Q: A tyrosine sits beside a glutamate in a loop of the target, a Spaetzle domain-containing protein from Microgastrinae wasps. The binder is an antibody Fv, numbered sequentially along each chain.

The target sequence is: MGFNNFRSSNERHIRFTPESDKIIFPTEKPSEPEINYTPELAPGCYNSTFCEYVPNYPKEYVKHTIKNMEDLKYLSFVDESPEISQRIDLPEDDSLCTVDSTVIFPKSARNKQNEWLFIINENSFLQGVRIERCVAENTSCKLIEGFAEGYMTSCRQKFIYRQLAAITTNGTVGPDWFSFPSSCCCHVKFNGNPLQRIASARMSINNNNNN

The starting design is: VH: DVQLQESGPSLVKPSQTLSLTCSVTGDSITRGYWSWIRKFPGNRLEYMGYVSSRGNTYYNPSLKSRISITRDTSKNQYYLDLNSVTTEDTATYYCANHPLDYWGQGTLVTVSA VL: DIVLTQSPATLSVTPGNSVSLSCRASQSVRRLLHWYQQKSHESPRLLIKYAKTLESGIPSRFSGSGSGTDFTLSINSVETEDFGMYFCQQEPEDPLTFGGGTKLEIK

What kind of evidence is there?

A: Every structure and outcome here is a prediction, with no measured affinity behind it. The starting design cannot be placed on the target with confidence.

Q: What does round one do, with heavy-chain Y33V and Y58Q and light-chain E91W?

A: It is predicted to impair binding. Tyrosines in CDR-H1 and CDR-H2 lose their rings, and an acid in CDR-L3 becomes a large aromatic. Neither design has a reliable pose, so contacts cannot explain the drop.

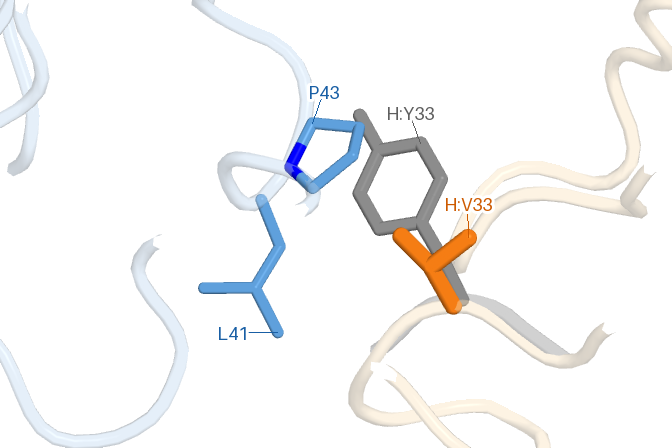
Heavy-chain Y33V near target Leu41 and Pro43, with the old binder laid onto the new pose, the old side chain gray, the new one orange and target residues blue. The close-ups each come from a single predicted structure, whose polar contacts are dashed; a bond that most other predictions lack is treated as absent in the text.

Q: And light-chain E91Q alone?

A: It scores below the starting design. Glutamine keeps roughly the shape of glutamate without its charge, but the pose remains uncertain and offers no explanation.

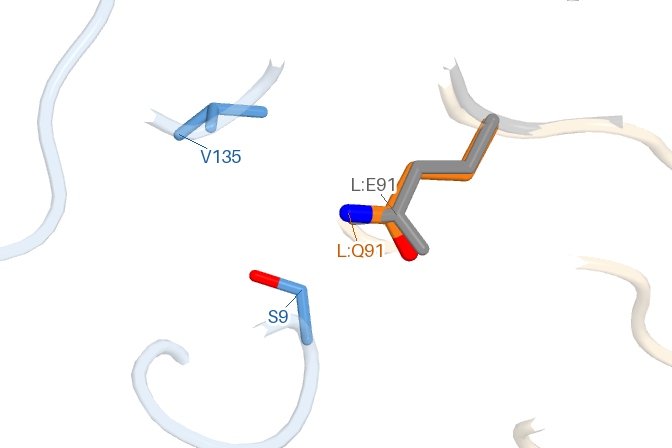
Light-chain E91Q near target Ser9 and Val135, with the old binder laid onto the new pose.

Q: Round three makes heavy-chain S53V, N56Y and H98M. What happens?

A: The variant is predicted to bind more weakly. Small polar residues in CDR-H2 and a histidine in CDR-H3 give way to more hydrophobic ones, still without a dependable placement to interpret.

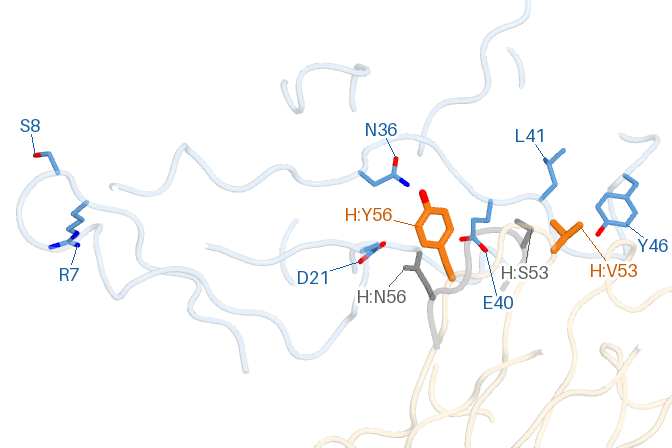
Heavy-chain N56Y and S53V, with target residues including Asn36, Glu40, Leu41 and Tyr46.

Q: What about heavy-chain S53Y by itself?

A: It also scores below the start, which remains the working design. Tyrosine gives CDR-H2 a broad ring and a longer reach than serine, yet no trustworthy interface emerges.

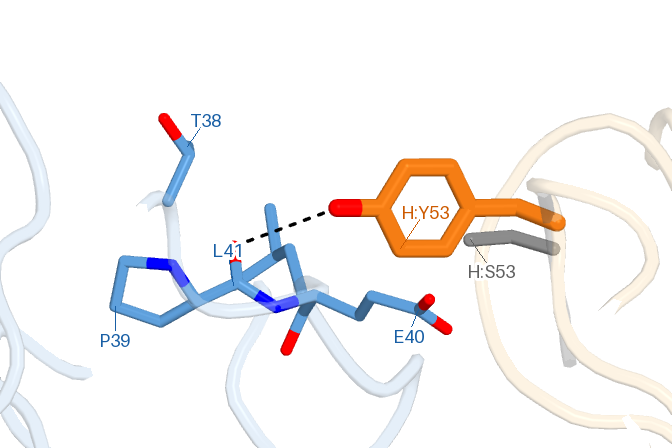
Heavy-chain S53Y with target Thr38, Pro39, Glu40 and Leu41.

Q: Round five combines heavy-chain S53Y with light-chain E91Q and P92D. How does it fare?

A: It is predicted to bind far more tightly and becomes the working design. A confident pose appears. Heavy-chain Tyr53 lies against target Leu41 and hydrogen-bonds to its backbone, while light-chain Gln91 rests on the target's own Tyr53, the loop tyrosine. Light-chain Asp92 has no lasting contact, though replacing proline may free CDR-L3 to change shape.

S53Y and E91Q each score below the start alone, and P92D is not tested alone, so the gain belongs to the combination.

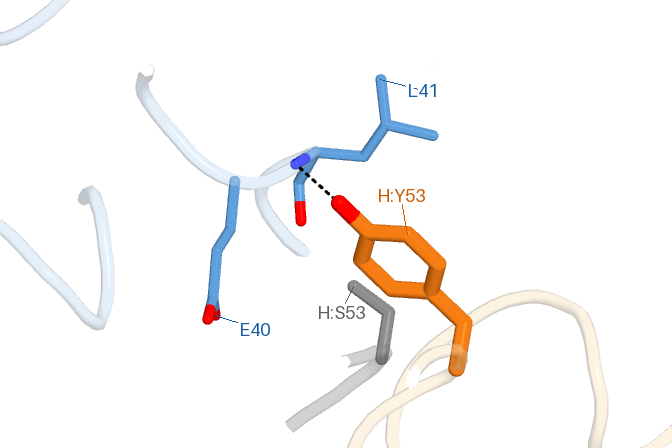
Heavy-chain S53Y with target Glu40 and Leu41.

Q: What comes of heavy-chain R54Q with light-chain L32Y and Y50I?

A: Predicted binding is severely impaired, and the pose becomes unreliable. In the working design, heavy-chain Arg54 only grazes target Asn36 and Glu40, and light-chain Tyr50 in CDR-L2 has no steady partner. Light-chain Leu32 in CDR-L1 sits against target Glu52, where a tyrosine might be too bulky, but its effect cannot be separated from the others.

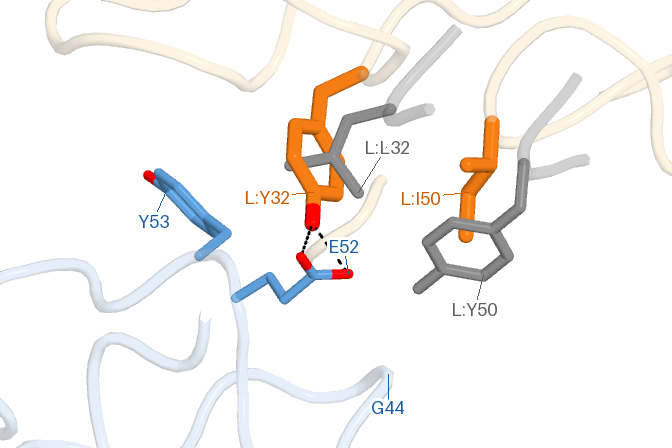
Light-chain L32Y and Y50I with target Gly44, Glu52 and Tyr53.

Q: Round seven brings heavy-chain Y33W and light-chain Q91M and E93D. What is the result?

A: It scores far below the working design. Heavy-chain Tyr33 hydrogen-bonds to target Glu40 and the Leu41 backbone, and packs against Leu41, Ala42, Pro43 and Pro55. Tryptophan keeps the packing and the backbone bond but loses the bond to Glu40, and the pose shifts.

Light-chain Met91 still rests on target Tyr53, now joined by light-chain Leu96, and light-chain Asp93 keeps the salt bridge that Glu93 makes with target Lys59. The missing tyrosine hydroxyl may matter, although such similar contacts do not fully explain so large a fall.

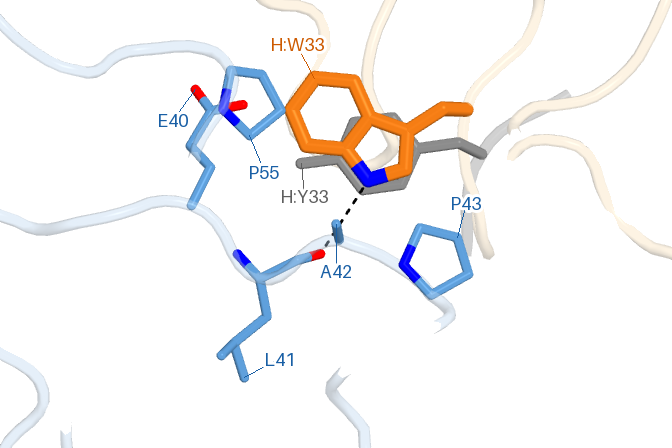
Heavy-chain Y33W with target Glu40, Leu41, Ala42, Pro43 and Pro55.

Q: And heavy-chain Y33R and Y50N with light-chain R30G?

A: This design is predicted to bind much more weakly, and it has no dependable pose. The changes remove the well-connected ring of heavy-chain Tyr33 and the light touch of heavy-chain Tyr50 on target Tyr53 and Pro55. They also remove light-chain Arg30, which packs against target Phe105 and hydrogen-bonds to the backbones of Glu52 and Phe105. Support is probably lost on both chains at once.

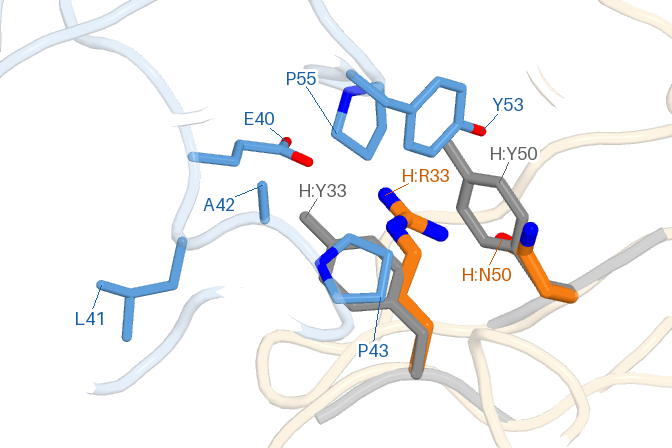
Heavy-chain Y33R and Y50N, laid onto the earlier design's pose, with target residues including Glu40, Leu41, Pro43 and Tyr53.

Q: Round nine changes only light-chain R30Y. What does that do?

A: It is predicted to improve binding and is carried forward. Despite its hydrogen bonds, the CDR-L1 arginine holds a positive charge close to target Lys107. Tyrosine gives up those bonds, removes that charge and packs against target Phe105 and Leu126. The pose shifts, and light-chain Asp92 now forms a salt bridge with Lys107.

The likely lesson is that this hydrophobic patch, edged by a lysine, suits a neutral ring better than another cation.

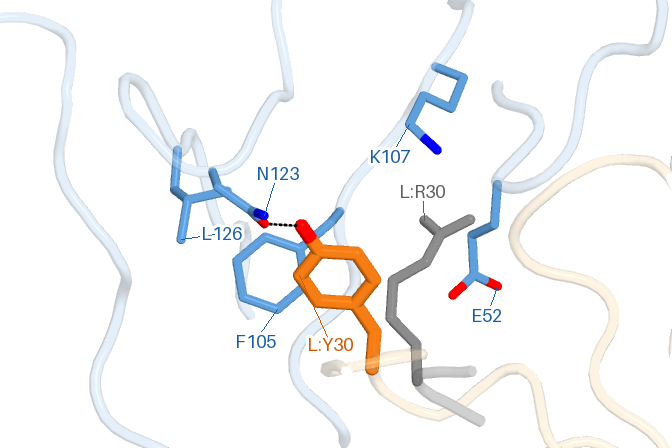
Light-chain R30Y with target Glu52, Phe105, Lys107, Asn123 and Leu126.

Q: How do heavy-chain Y50H and light-chain Y30G and D92M compare?

A: Together they score far below the new working design. Light-chain Gly30 has no side chain to cover target Phe105 and Leu126, and light-chain Met92 replaces the salt bridge to Lys107 with a backbone hydrogen bond. Heavy-chain position 50 stays marginal.

As the pose moves, heavy-chain Tyr33 and light-chain Arg31 gain some packing, but heavy-chain His98 loses its hydrogen bond to target Tyr53. Glycine also removes the positive charge at light-chain position 30, which hints that neutrality is not enough, though the other changes cloud the comparison.

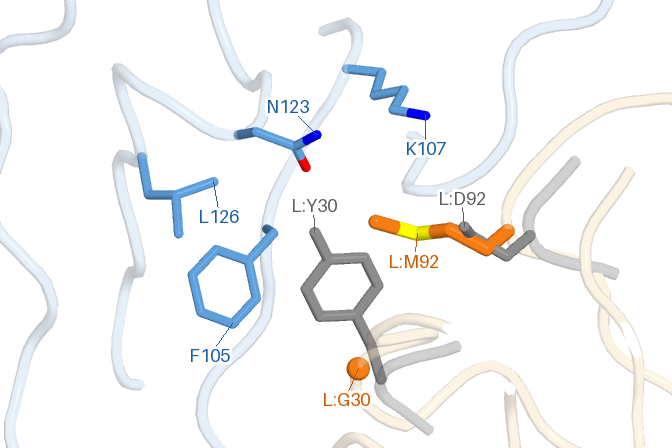
Light-chain Y30G and D92M with target Phe105, Lys107, Asn123 and Leu126.

Q: What about heavy-chain R54I?

A: Predicted binding is essentially unchanged, and the working design keeps its arginine. The pose shifts, but neither side chain holds a steady contact from this CDR-H2 position, which probably explains why such different chemistry is tolerated.

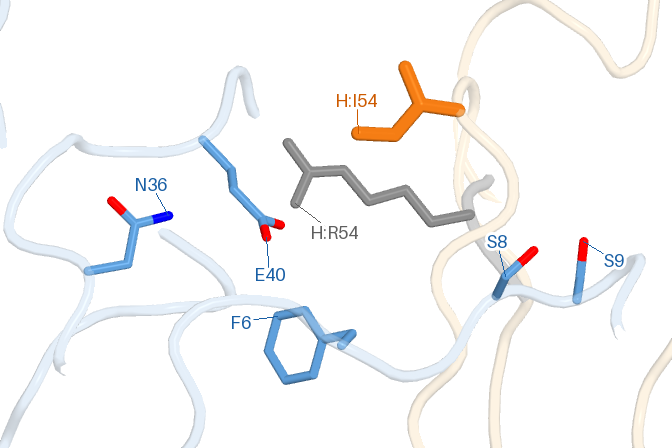
Heavy-chain R54I with target residues including Phe6, Asn36 and Glu40.

Q: Round twelve makes heavy-chain N56F and P99E and light-chain D92Y. Where does it land?

A: The trio is predicted to impair binding. Heavy-chain Phe56 only brushes target Glu40, as the asparagine does. In CDR-H3, Glu99 keeps the proline's packing on target Pro43 and adds a hydrogen bond to the Gly44 backbone. In the shifted pose, heavy-chain Gly32 also bonds to target Tyr46, and light-chain Leu96 packs against target Tyr53.

Light-chain Tyr92, however, trades the Lys107 salt bridge for glancing contacts. That loss may outweigh the additions, though no variant isolates it.

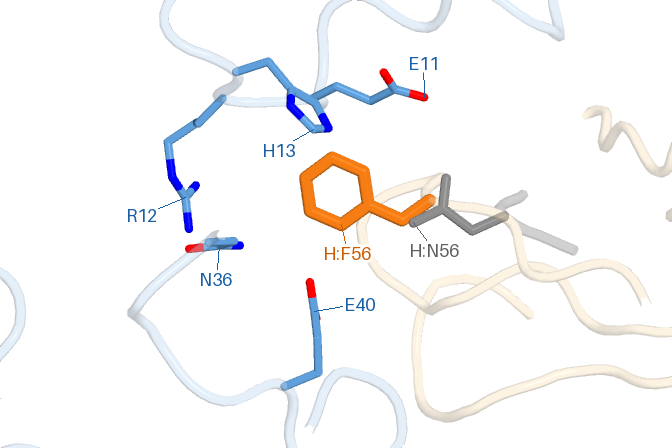
Heavy-chain N56F with target residues including Arg12, Asn36 and Glu40.

Q: What happens with heavy-chain Y50I, Y53I and P99I?

A: The design is predicted to bind far more weakly and can no longer be placed confidently. In the working design, heavy-chain Tyr50 skims target Pro55, heavy-chain Tyr53 grips Leu41, and heavy-chain Pro99 lies against Pro43. Isoleucine is hydrophobic, but it lacks tyrosine's flat ring and hydroxyl and proline's hold on the backbone. Any of these losses could contribute.

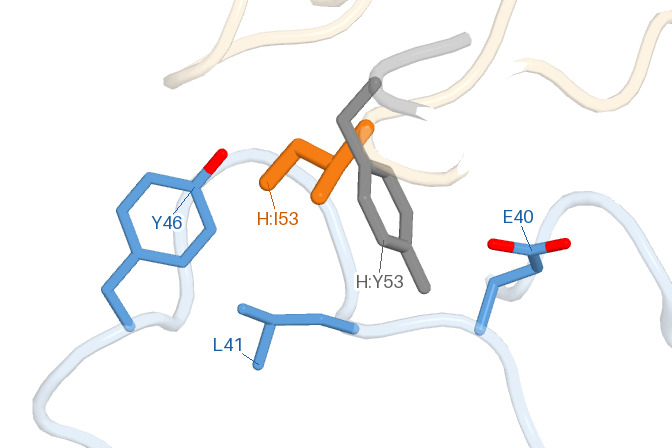
Heavy-chain Y53I with target Glu40, Leu41 and Tyr46.

Q: And light-chain Y50H, D92E and L96F?

A: They score far below the working design. Light-chain His50 loses a faint contact with target Glu52, light-chain Glu92 keeps the Lys107 salt bridge, and light-chain Phe96 packs against target Tyr53, which leucine only brushes.

But the pose shifts at the heavy chain's expense: its Tyr53 loses the bond to the target Leu41 backbone, its His98 the bond to target Tyr53, and its Pro99 the packing on target Pro43. Extra bulk in CDR-L3 may be pushing the partners out of register.

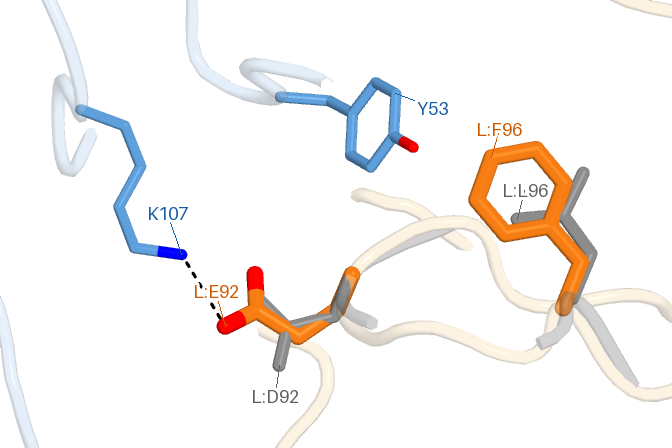
Light-chain D92E and L96F with target Tyr53 and Lys107.

Q: Which design comes out best overall?

A: The one from round nine, carrying heavy-chain S53Y and light-chain R30Y, E91Q and P92D. It is predicted to bind far more tightly than the start, with moderate confidence in its interface.

Its sequence is: VH: DVQLQESGPSLVKPSQTLSLTCSVTGDSITRGYWSWIRKFPGNRLEYMGYVSYRGNTYYNPSLKSRISITRDTSKNQYYLDLNSVTTEDTATYYCANHPLDYWGQGTLVTVSA VL: DIVLTQSPATLSVTPGNSVSLSCRASQSVYRLLHWYQQKSHESPRLLIKYAKTLESGIPSRFSGSGSGTDFTLSINSVETEDFGMYFCQQQDEDPLTFGGGTKLEIK

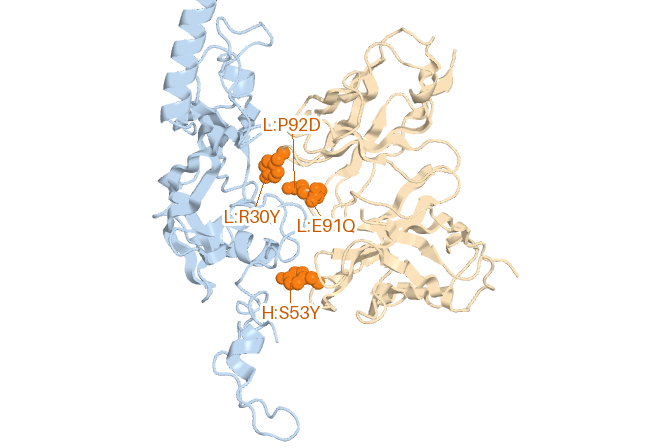
The whole final complex, with the target pale blue, the binder pale orange and side chains that differ from the start as orange spheres.

Q: What does this target want from a binder?

A: The predictions favor rings along the target loop from Glu40 to Pro43: tyrosines at heavy-chain positions 33 and 53, which both pack and hydrogen-bond, supported by heavy-chain Pro99. Target Tyr53 is held by polar side chains, namely heavy-chain His98 and light-chain Gln91 and Asp94. Target Phe105 and Leu126 suit a neutral aromatic at light-chain position 30.

Around these, opposite charges pair up. Light-chain Asp92 and Glu93 meet target Lys107 and Lys59, while light-chain Arg31 and Lys52 meet target Glu52 and Glu83.

The predictions argue against a positive charge beside target Lys107. Less certainly, since these changes come in groups, they discourage replacing the contacting tyrosines, removing the acid at light-chain position 92, or adding bulk at light-chain positions 32 and 96.